The target is a RelE/ParE family toxin from a type II toxin-antitoxin system of Gammaproteobacteria.

Target sequence: MGNQSTTIRITKTFDNTVDSAISHLALYTNEDDVIDRVIALINHFETHVLDNPYIYSRCIELTQLGVASVREFNYDGFRILYEVQKNRDDSLTIEVLLLLLQNQSIQNQLIEHCLLYK

Starting nanobody, numbered sequentially along the chain: DVQLVESGGGSVQAGGSLRLSCAASGRTKRVFIMAWFRQAPGKEREFVVAIGRLTGDTSYADSVKGRFTISVDNAKDTVYLQMNSLKPEDTAVYYCAASKSLYPGLTTYQYWGLGTQVTVSS

The two are predicted to dock like this:
Amino acid sequence: MGNQSTTIRITKTFDNTVDSAISHLALYTNEDDVIDRVIALINHFETHVLDNPYIYSRCIELTQLGVASVREFNYDGFRILYEVQKNRDDSLTIEVLLLLLQNQSIQNQLIEHCLLYK
Amino acid sequence: DVQLVESGGGSVQAGGSLRLSCAASGRTKRVFIMAWFRQAPGKEREFVVAIGRLTGDTSYADSVKGRFTISVDNAKDTVYLQMNSLKPEDTAVYYCAASKSLYPGLTTYQYWGLGTQVTVSS
Repeated sequence: MGNQSTTIRITKTFDNTVDSAISHLALYTNEDDVIDRVIALINHFETHVLDNPYIYSRCIELTQLGVASVREFNYDGFRILYEVQKNRDDSLTIEVLLLLLQNQSIQNQLIEHCLLYK
Repeated sequence: DVQLVESGGGSVQAGGSLRLSCAASGRTKRVFIMAWFRQAPGKEREFVVAIGRLTGDTSYADSVKGRFTISVDNAKDTVYLQMNSLKPEDTAVYYCAASKSLYPGLTTYQYWGLGTQVTVSS
């Protein structure tokens, strides 16, 4: 049985997009309910991605922009964009990049959160 | 809207152990990171350890690695700091802090406790 470990690394950009998603959805529904959905999303993501980091498809929109390394997890109307990085000791790091709502433009979110706010 | 209350501080001889607790109350659902800082007399407040409540990720200052362990009981909104192999240089007021951010590195902490004194004598 292998002893390979997998860890999740939260990026500042992901944190910013989570905050934006909570703020946006709280305009239309109870904030505590939105937070519960985000908690469930993150728990579900962690469970599935730690078990099989490569199971989910690459993000089509980013592949079309020349970035083929980003994968997409979909749950409850949310999209989590992430990468899998193999470390020098053969362990894996899952780098969590963005949270998107189902109808959000990746290009606009990259401009808002990655180019202007780091 | 979030209050943090530390407990468990006290005096102990070098080599001893203490367990600190920090209970969060109020609007705690959005608090995703909890941390311990410490401040010795005449020194700047320094980072000790943080834990992400959802992922369990931890980050320790080099000076405490291997001696201190943070844990969280999400049902009680409480974090614990187990401090073993205590040294006189660990003497400080220990503060609990909390953040609404998921990002543990450069997070600005919005909520702070009043602190609990830890004194380690030779």

All structures and changes in binding described here come from computational prediction, and none has been measured.

The first variant, S101K in CDR3, is predicted to be harmless, performing about as well as the starting design. The serine donates a hydrogen bond to D15 on a target helix. The lysine lies against D15, forms a salt bridge with it and hydrogen-bonds to target N16, while binder Y103 gains a backbone hydrogen bond to D15. A positive charge suits this acidic spot, but the added contacts bring no clear advantage. The starting design remains the reference.

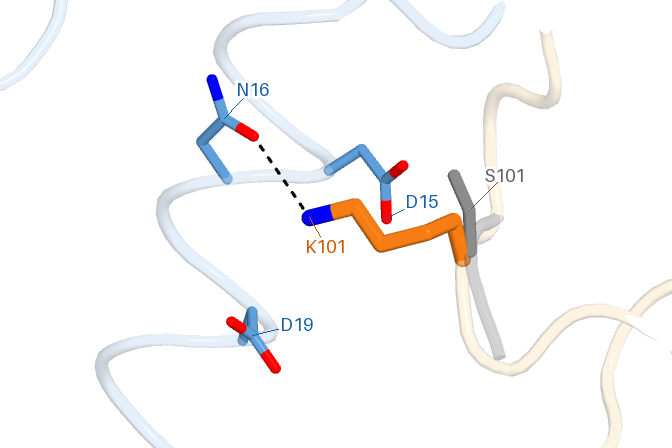
S101K beside target D15, N16 and D19, with the old side chain in gray, the new one in orange and target residues in blue. In every panel, a dashed line is a polar contact in that particular model; a bond that most other predictions lack is treated as absent in the text.

Introduced together in CDR3, L106T and T108D are predicted to be helpful. Neither position holds a steady contact with the target before or after, and the one change at the interface is that binder L102 stops packing against target F14. The contacts therefore do not explain the gain, and neither mutation can be credited alone. Both are carried forward in the new reference.

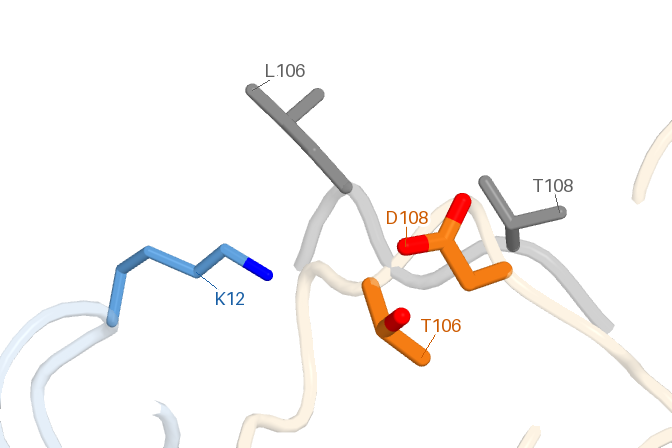
L106T and T108D, shown with target K12.

The next variant combines R27H in CDR1 with Y103F in CDR3 and is predicted to be harmful. R27 has a salt bridge to target D32, whereas histidine makes no consistent contact. Y103 rests on target T11, K12 and D15, but the binding pose shifts and the phenylalanine settles against I8, I10, F14, I42 and E46, a mostly hydrophobic surface.

Binder K29 also trades its salt bridge with target D36 for one with D32, and binder R30 gains hydrogen bonds to target S23 and the D19 backbone. Meanwhile, binder F32 and L54 lose their packing on target I39 and I42, respectively. The cost cannot be assigned to either mutation, and neither is kept.

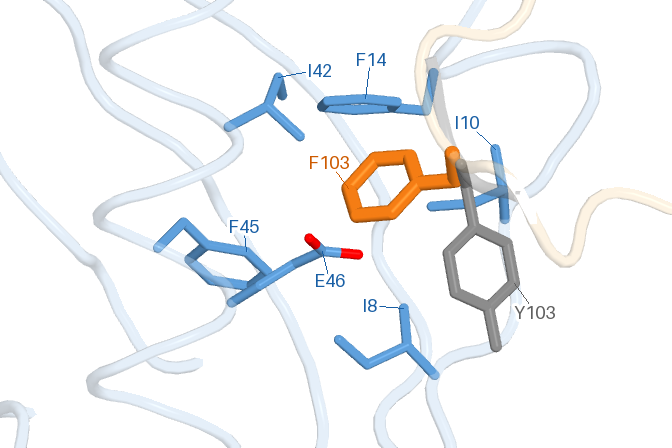
Y103F with target I8, I10, F14, I42, F45 and E46, the old binder overlaid on the new pose.

L102N, in CDR3, is predicted to be very harmful. The leucine packs against D15, V18 and I42, spanning two helices of the target. Asparagine preserves the backbone hydrogen bond to D15 but loses all of that packing. The two side chains are similar in size, so the likely problem is a polar amide on a surface that favors hydrocarbon. The reference keeps L102.

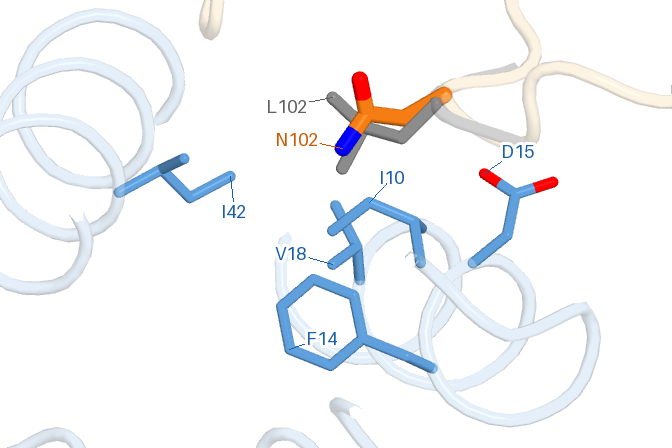
L102N among target I10, F14, D15, V18 and I42.

In CDR2, D57E is predicted to be helpful. The aspartate only grazes I8 on a target strand. Glutamate, longer by one methylene, lies against R9 and hydrogen-bonds to the backbone of I10. Elsewhere, binder R30 gains a salt bridge to target E31, and binder L102 regains its packing on F14. Glutamate appears to suit the strand better than aspartate, though this comparison does not show which of the new contacts, if any, is responsible. D57E joins the reference.

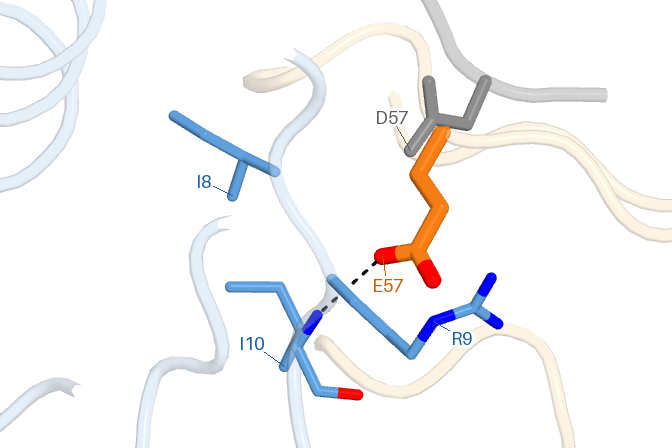
D57E beside target I8, R9 and I10.

For S101E, the predicted effect is strongly harmful. In place of serine's hydrogen bond to target D15, the glutamate presses against that residue and brings a negative charge close to both D15 and D19. Binder Y103 gains a backbone hydrogen bond to D15, while binder R30 loses its packing on target I22. Since the long, positive lysine is tolerated here, charge repulsion is a more plausible cause than size. Serine stays.

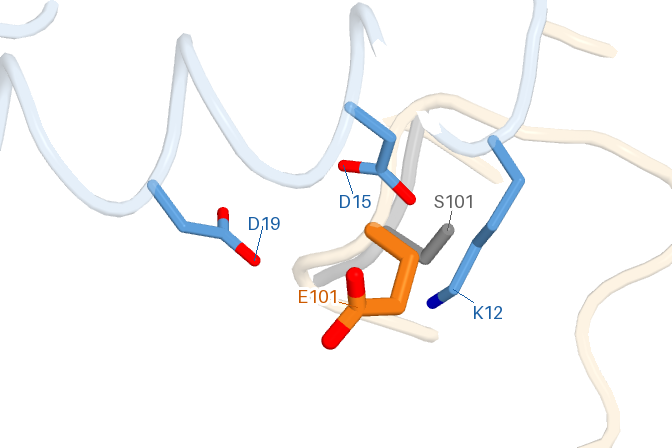
S101E near target K12, D15 and D19.

The CDR2 mutation L54W is predicted to be very harmful. Leucine covers I39 and I42, about a turn apart on a target helix, whereas tryptophan retains only I39. Packing also falls away in CDR1, where K29 leaves target I35 and F32 leaves target I39. The indole is probably too bulky for this site and disturbs the fit of the neighboring loop. The reference is unchanged.

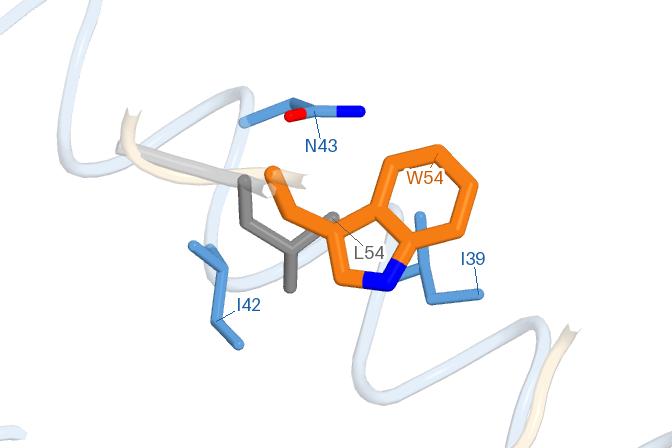
L54W against target I39, I42 and N43.

P104L, in CDR3, is predicted to be helpful. The proline only brushes target I10 and the leucine has no steady target contact, so no new interaction accounts for the improvement. Removing proline's backbone constraint might let the loop present L102 and Y103 more comfortably, but that is conjecture. The reference now carries P104L along with D57E, L106T and T108D.

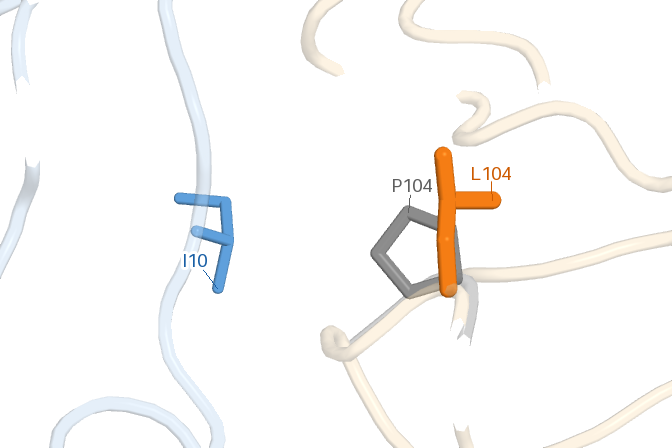
P104L, shown with target I10.

Y103K is predicted to be severely harmful. The tyrosine lies across target T11, K12 and D15, where a loop leads into a helix. Lysine gives up this packing and places its positive charge near target R9. Binder L102 also loses its packing on D15, and a new salt bridge from binder R27 to target E31 does not compensate. Loss of the ring's broad surface and repulsion from R9 probably both contribute. Tyrosine is retained.

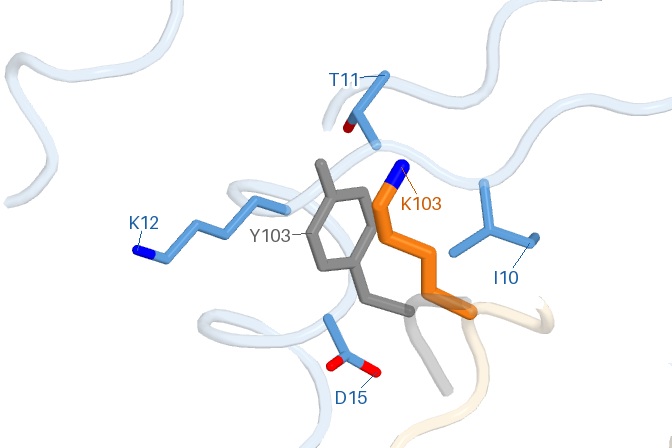
Y103K near target I10, T11, K12 and D15.

In CDR1, F32I is predicted to be very harmful. The phenylalanine packs on target I39, which isoleucine hardly reaches. The losses spread further: binder K29 comes off target I35, R30 off I22 and L102 off I42. This suggests that the ring both covers I39 and helps seat the surrounding binder residues, a job that a shorter, branched side chain does poorly despite being hydrophobic. F32 stays in the reference.

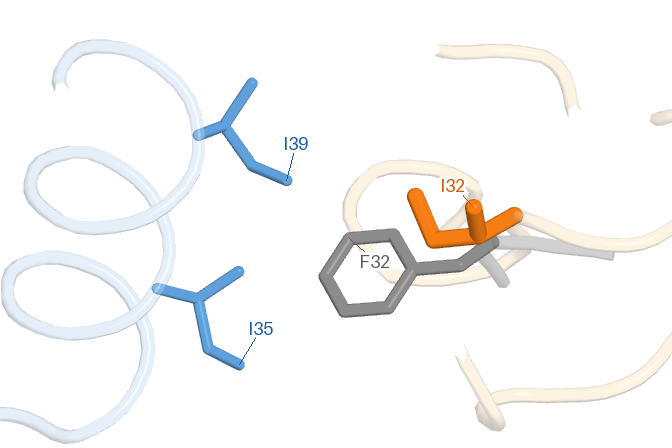
F32I beside target I35 and I39.

The Y103L variant is predicted to be harmful. Leucine keeps the tyrosine's contacts with target K12 and D15 and exchanges T11 for I10. CDR1 gains a salt bridge from R27 to target E31, along with packing of K29 on target D32 and F32 on target I35. However, K29 loses its packing on target D36, L54 on I42 and L102 on D15. Leucine seems to be only a partial substitute for the tyrosine ring, which may explain why it costs less than lysine. It is not adopted.

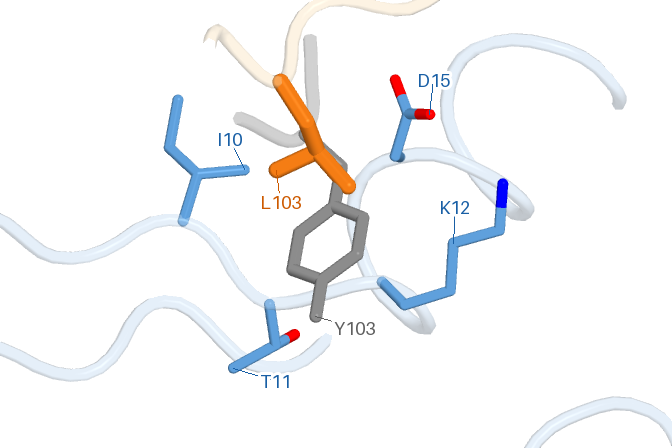
Y103L with target I10, T11, K12 and D15.

R30K, in CDR1, is predicted to be harmless. The arginine forms a salt bridge with target D19 and packs on I22 and I35. Lysine loses these interactions apart from a glancing touch on I35, and binder K29 also stops packing on I35. That so much can go with little effect suggests that the arginine's contacts are less important than they look, although both residues are positive and the need for charge remains untested. With no gain, the reference keeps R30.

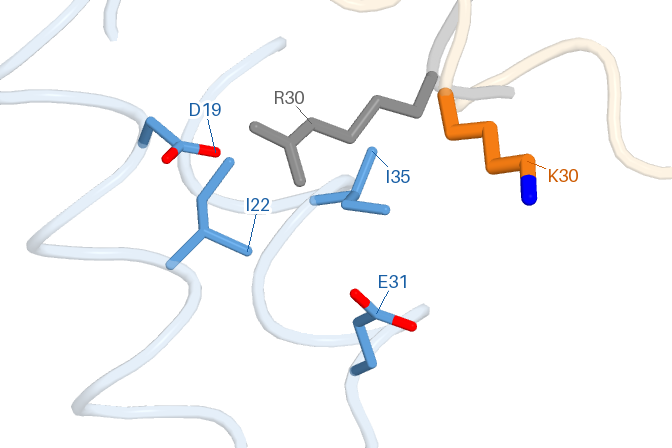
R30K near target D19, I22, E31 and I35.

Together, L102S and Y103A in CDR3 are predicted to be highly harmful. In the current reference, L102 packs against target I10, F14, D15, V18 and I42, while serine keeps only the backbone hydrogen bond to D15. Alanine gives up the tyrosine's hold on T11, K12 and D15 and merely skims I10. Binder R27 gains a salt bridge to target E31. The cost cannot be divided between the mutations, but it agrees with the single variants that point to side-chain packing at both positions. Neither is carried forward.

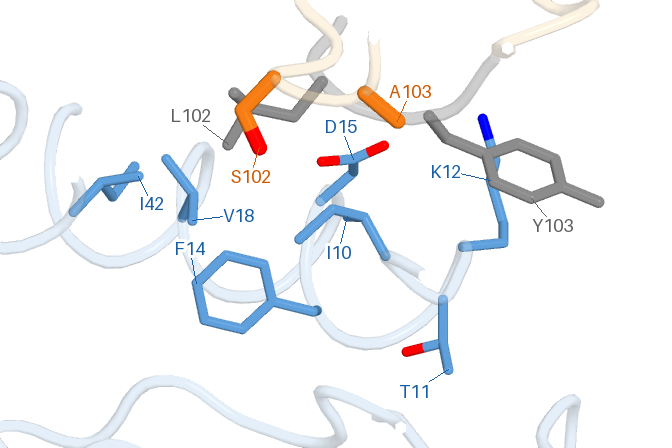
L102S and Y103A with target I10, T11, K12, F14, D15, V18 and I42.

Back in CDR2, E57S is predicted to be harmless. Glutamate's packing on target R9 and its hydrogen bond to the I10 backbone give way to a hydrogen bond from serine to the I8 backbone. A small neutral residue thus does about as well on this strand, so neither the length nor the charge of glutamate seems necessary. The reference keeps E57.

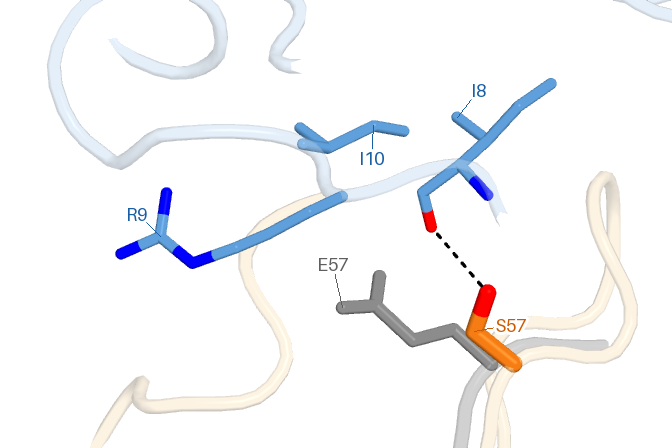
E57S beside target I8, R9 and I10.

The predicted effect of E57L is likewise harmless. Leucine cannot form a side-chain hydrogen bond and makes only a faint contact with target I8, in place of the interactions with R9 and I10. Binder L102 also loses its packing on target D15. Even a hydrogen bond to the strand therefore appears dispensable. The earlier gain from D57E may owe more to removing aspartate than to anything glutamate adds. E57 again stays.

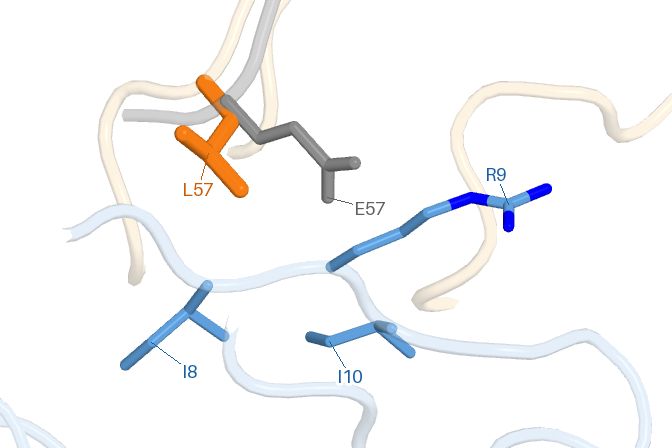
E57L beside target I8, R9 and I10.

Pairing T55V in CDR2 with Q110D in CDR3 is predicted to be harmless. The threonine packs on target I10, and valine, similar in shape but nonpolar, extends that contact to I8 and E46. Position 110 has no steady contact with the target as either residue. The wider packing brings no net benefit, though the pairing could conceal opposing effects. Neither mutation enters the reference.

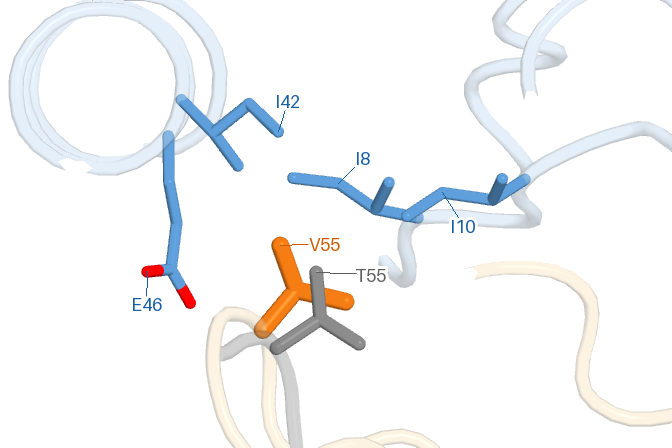
T55V among target I8, I10, I42 and E46.

Y103P is predicted to be strongly harmful. Of the tyrosine's contacts with target T11, K12 and D15, proline keeps only D15. New contacts in CDR1, a salt bridge from R27 to target E31 and packing of K29 on target D32, do not offset the loss. Proline probably covers too little of this surface, and it may also constrain the backbone next to L102. The reference retains Y103.

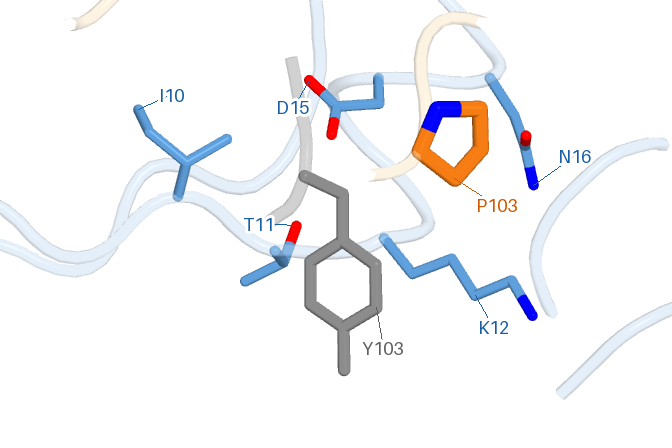
Y103P near target I10, T11, K12, D15 and N16.

In CDR2, L54V is predicted to be harmless. Like leucine, valine packs on both I39 and I42 of the target. Nearby contacts adjust: binder K29 moves from target I35 to D32, binder F32 picks up I35, and binder T55 picks up E46. Set against the tryptophan result, this suggests that a compact aliphatic side chain reaching both isoleucines is sufficient. The reference keeps L54.

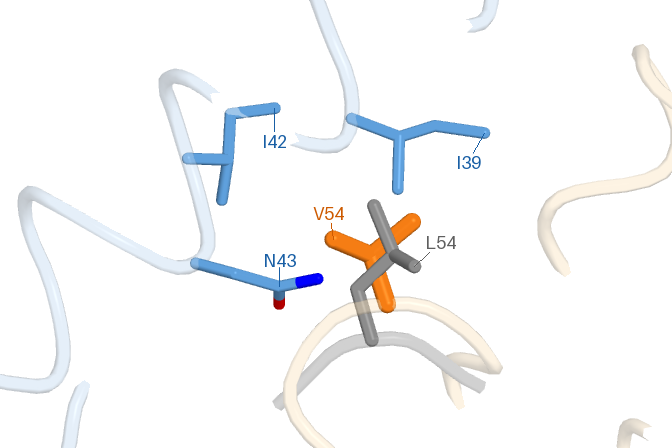
L54V against target I39, I42 and N43.

The best design overall is the reference carrying D57E, P104L, L106T and T108D. It is predicted to bind far better than the starting nanobody, and its interface is modelled with confidence.

Final sequence: DVQLVESGGGSVQAGGSLRLSCAASGRTKRVFIMAWFRQAPGKEREFVVAIGRLTGETSYADSVKGRFTISVDNAKDTVYLQMNSLKPEDTAVYYCAASKSLYLGTTDYQYWGLGTQVTVSS

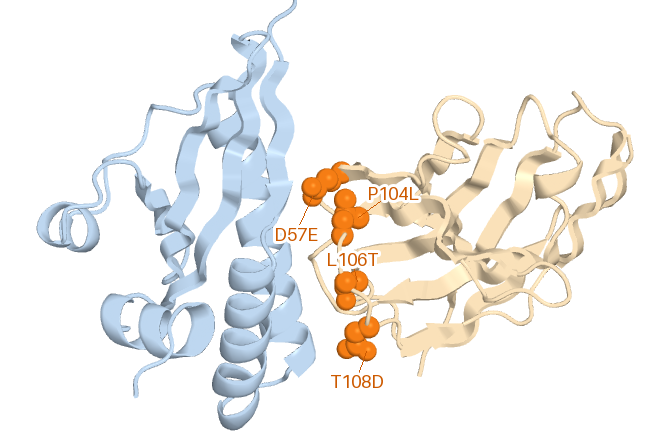
The whole final complex, with the target in pale blue, the binder in pale orange and side chains that differ from the start as orange spheres.

The predictions favor a binder that covers the target's hydrophobic surface with closely fitting side chains. Binder positions 32, 54, 102 and 103 appear to carry the interface. Position 102 favors leucine against target I10, F14, V18 and I42, and its backbone hydrogen bond to D15 is not enough without that packing. Position 103 favors tyrosine across T11, K12 and D15. Position 32 favors phenylalanine on I39, and position 54 takes leucine or valine on I39 and I42.

The polar contacts allow more freedom. Binder position 101 accepts serine or lysine beside target D15, position 30 accepts arginine or lysine, and position 57 does about equally well with glutamate, serine or leucine. Binder R27 and K29 form salt bridges with target D32 and D36, but their value is not isolated. The models also favor leucine at 104 and the T106 and D108 pair, although none of these makes a steady contact with the target.

The changes predicted to weaken binding, and so to be avoided, are a negative charge at 101, a polar residue at 102, tryptophan at 54, isoleucine at 32, a return to aspartate at 57, and leucine or especially lysine or proline at 103.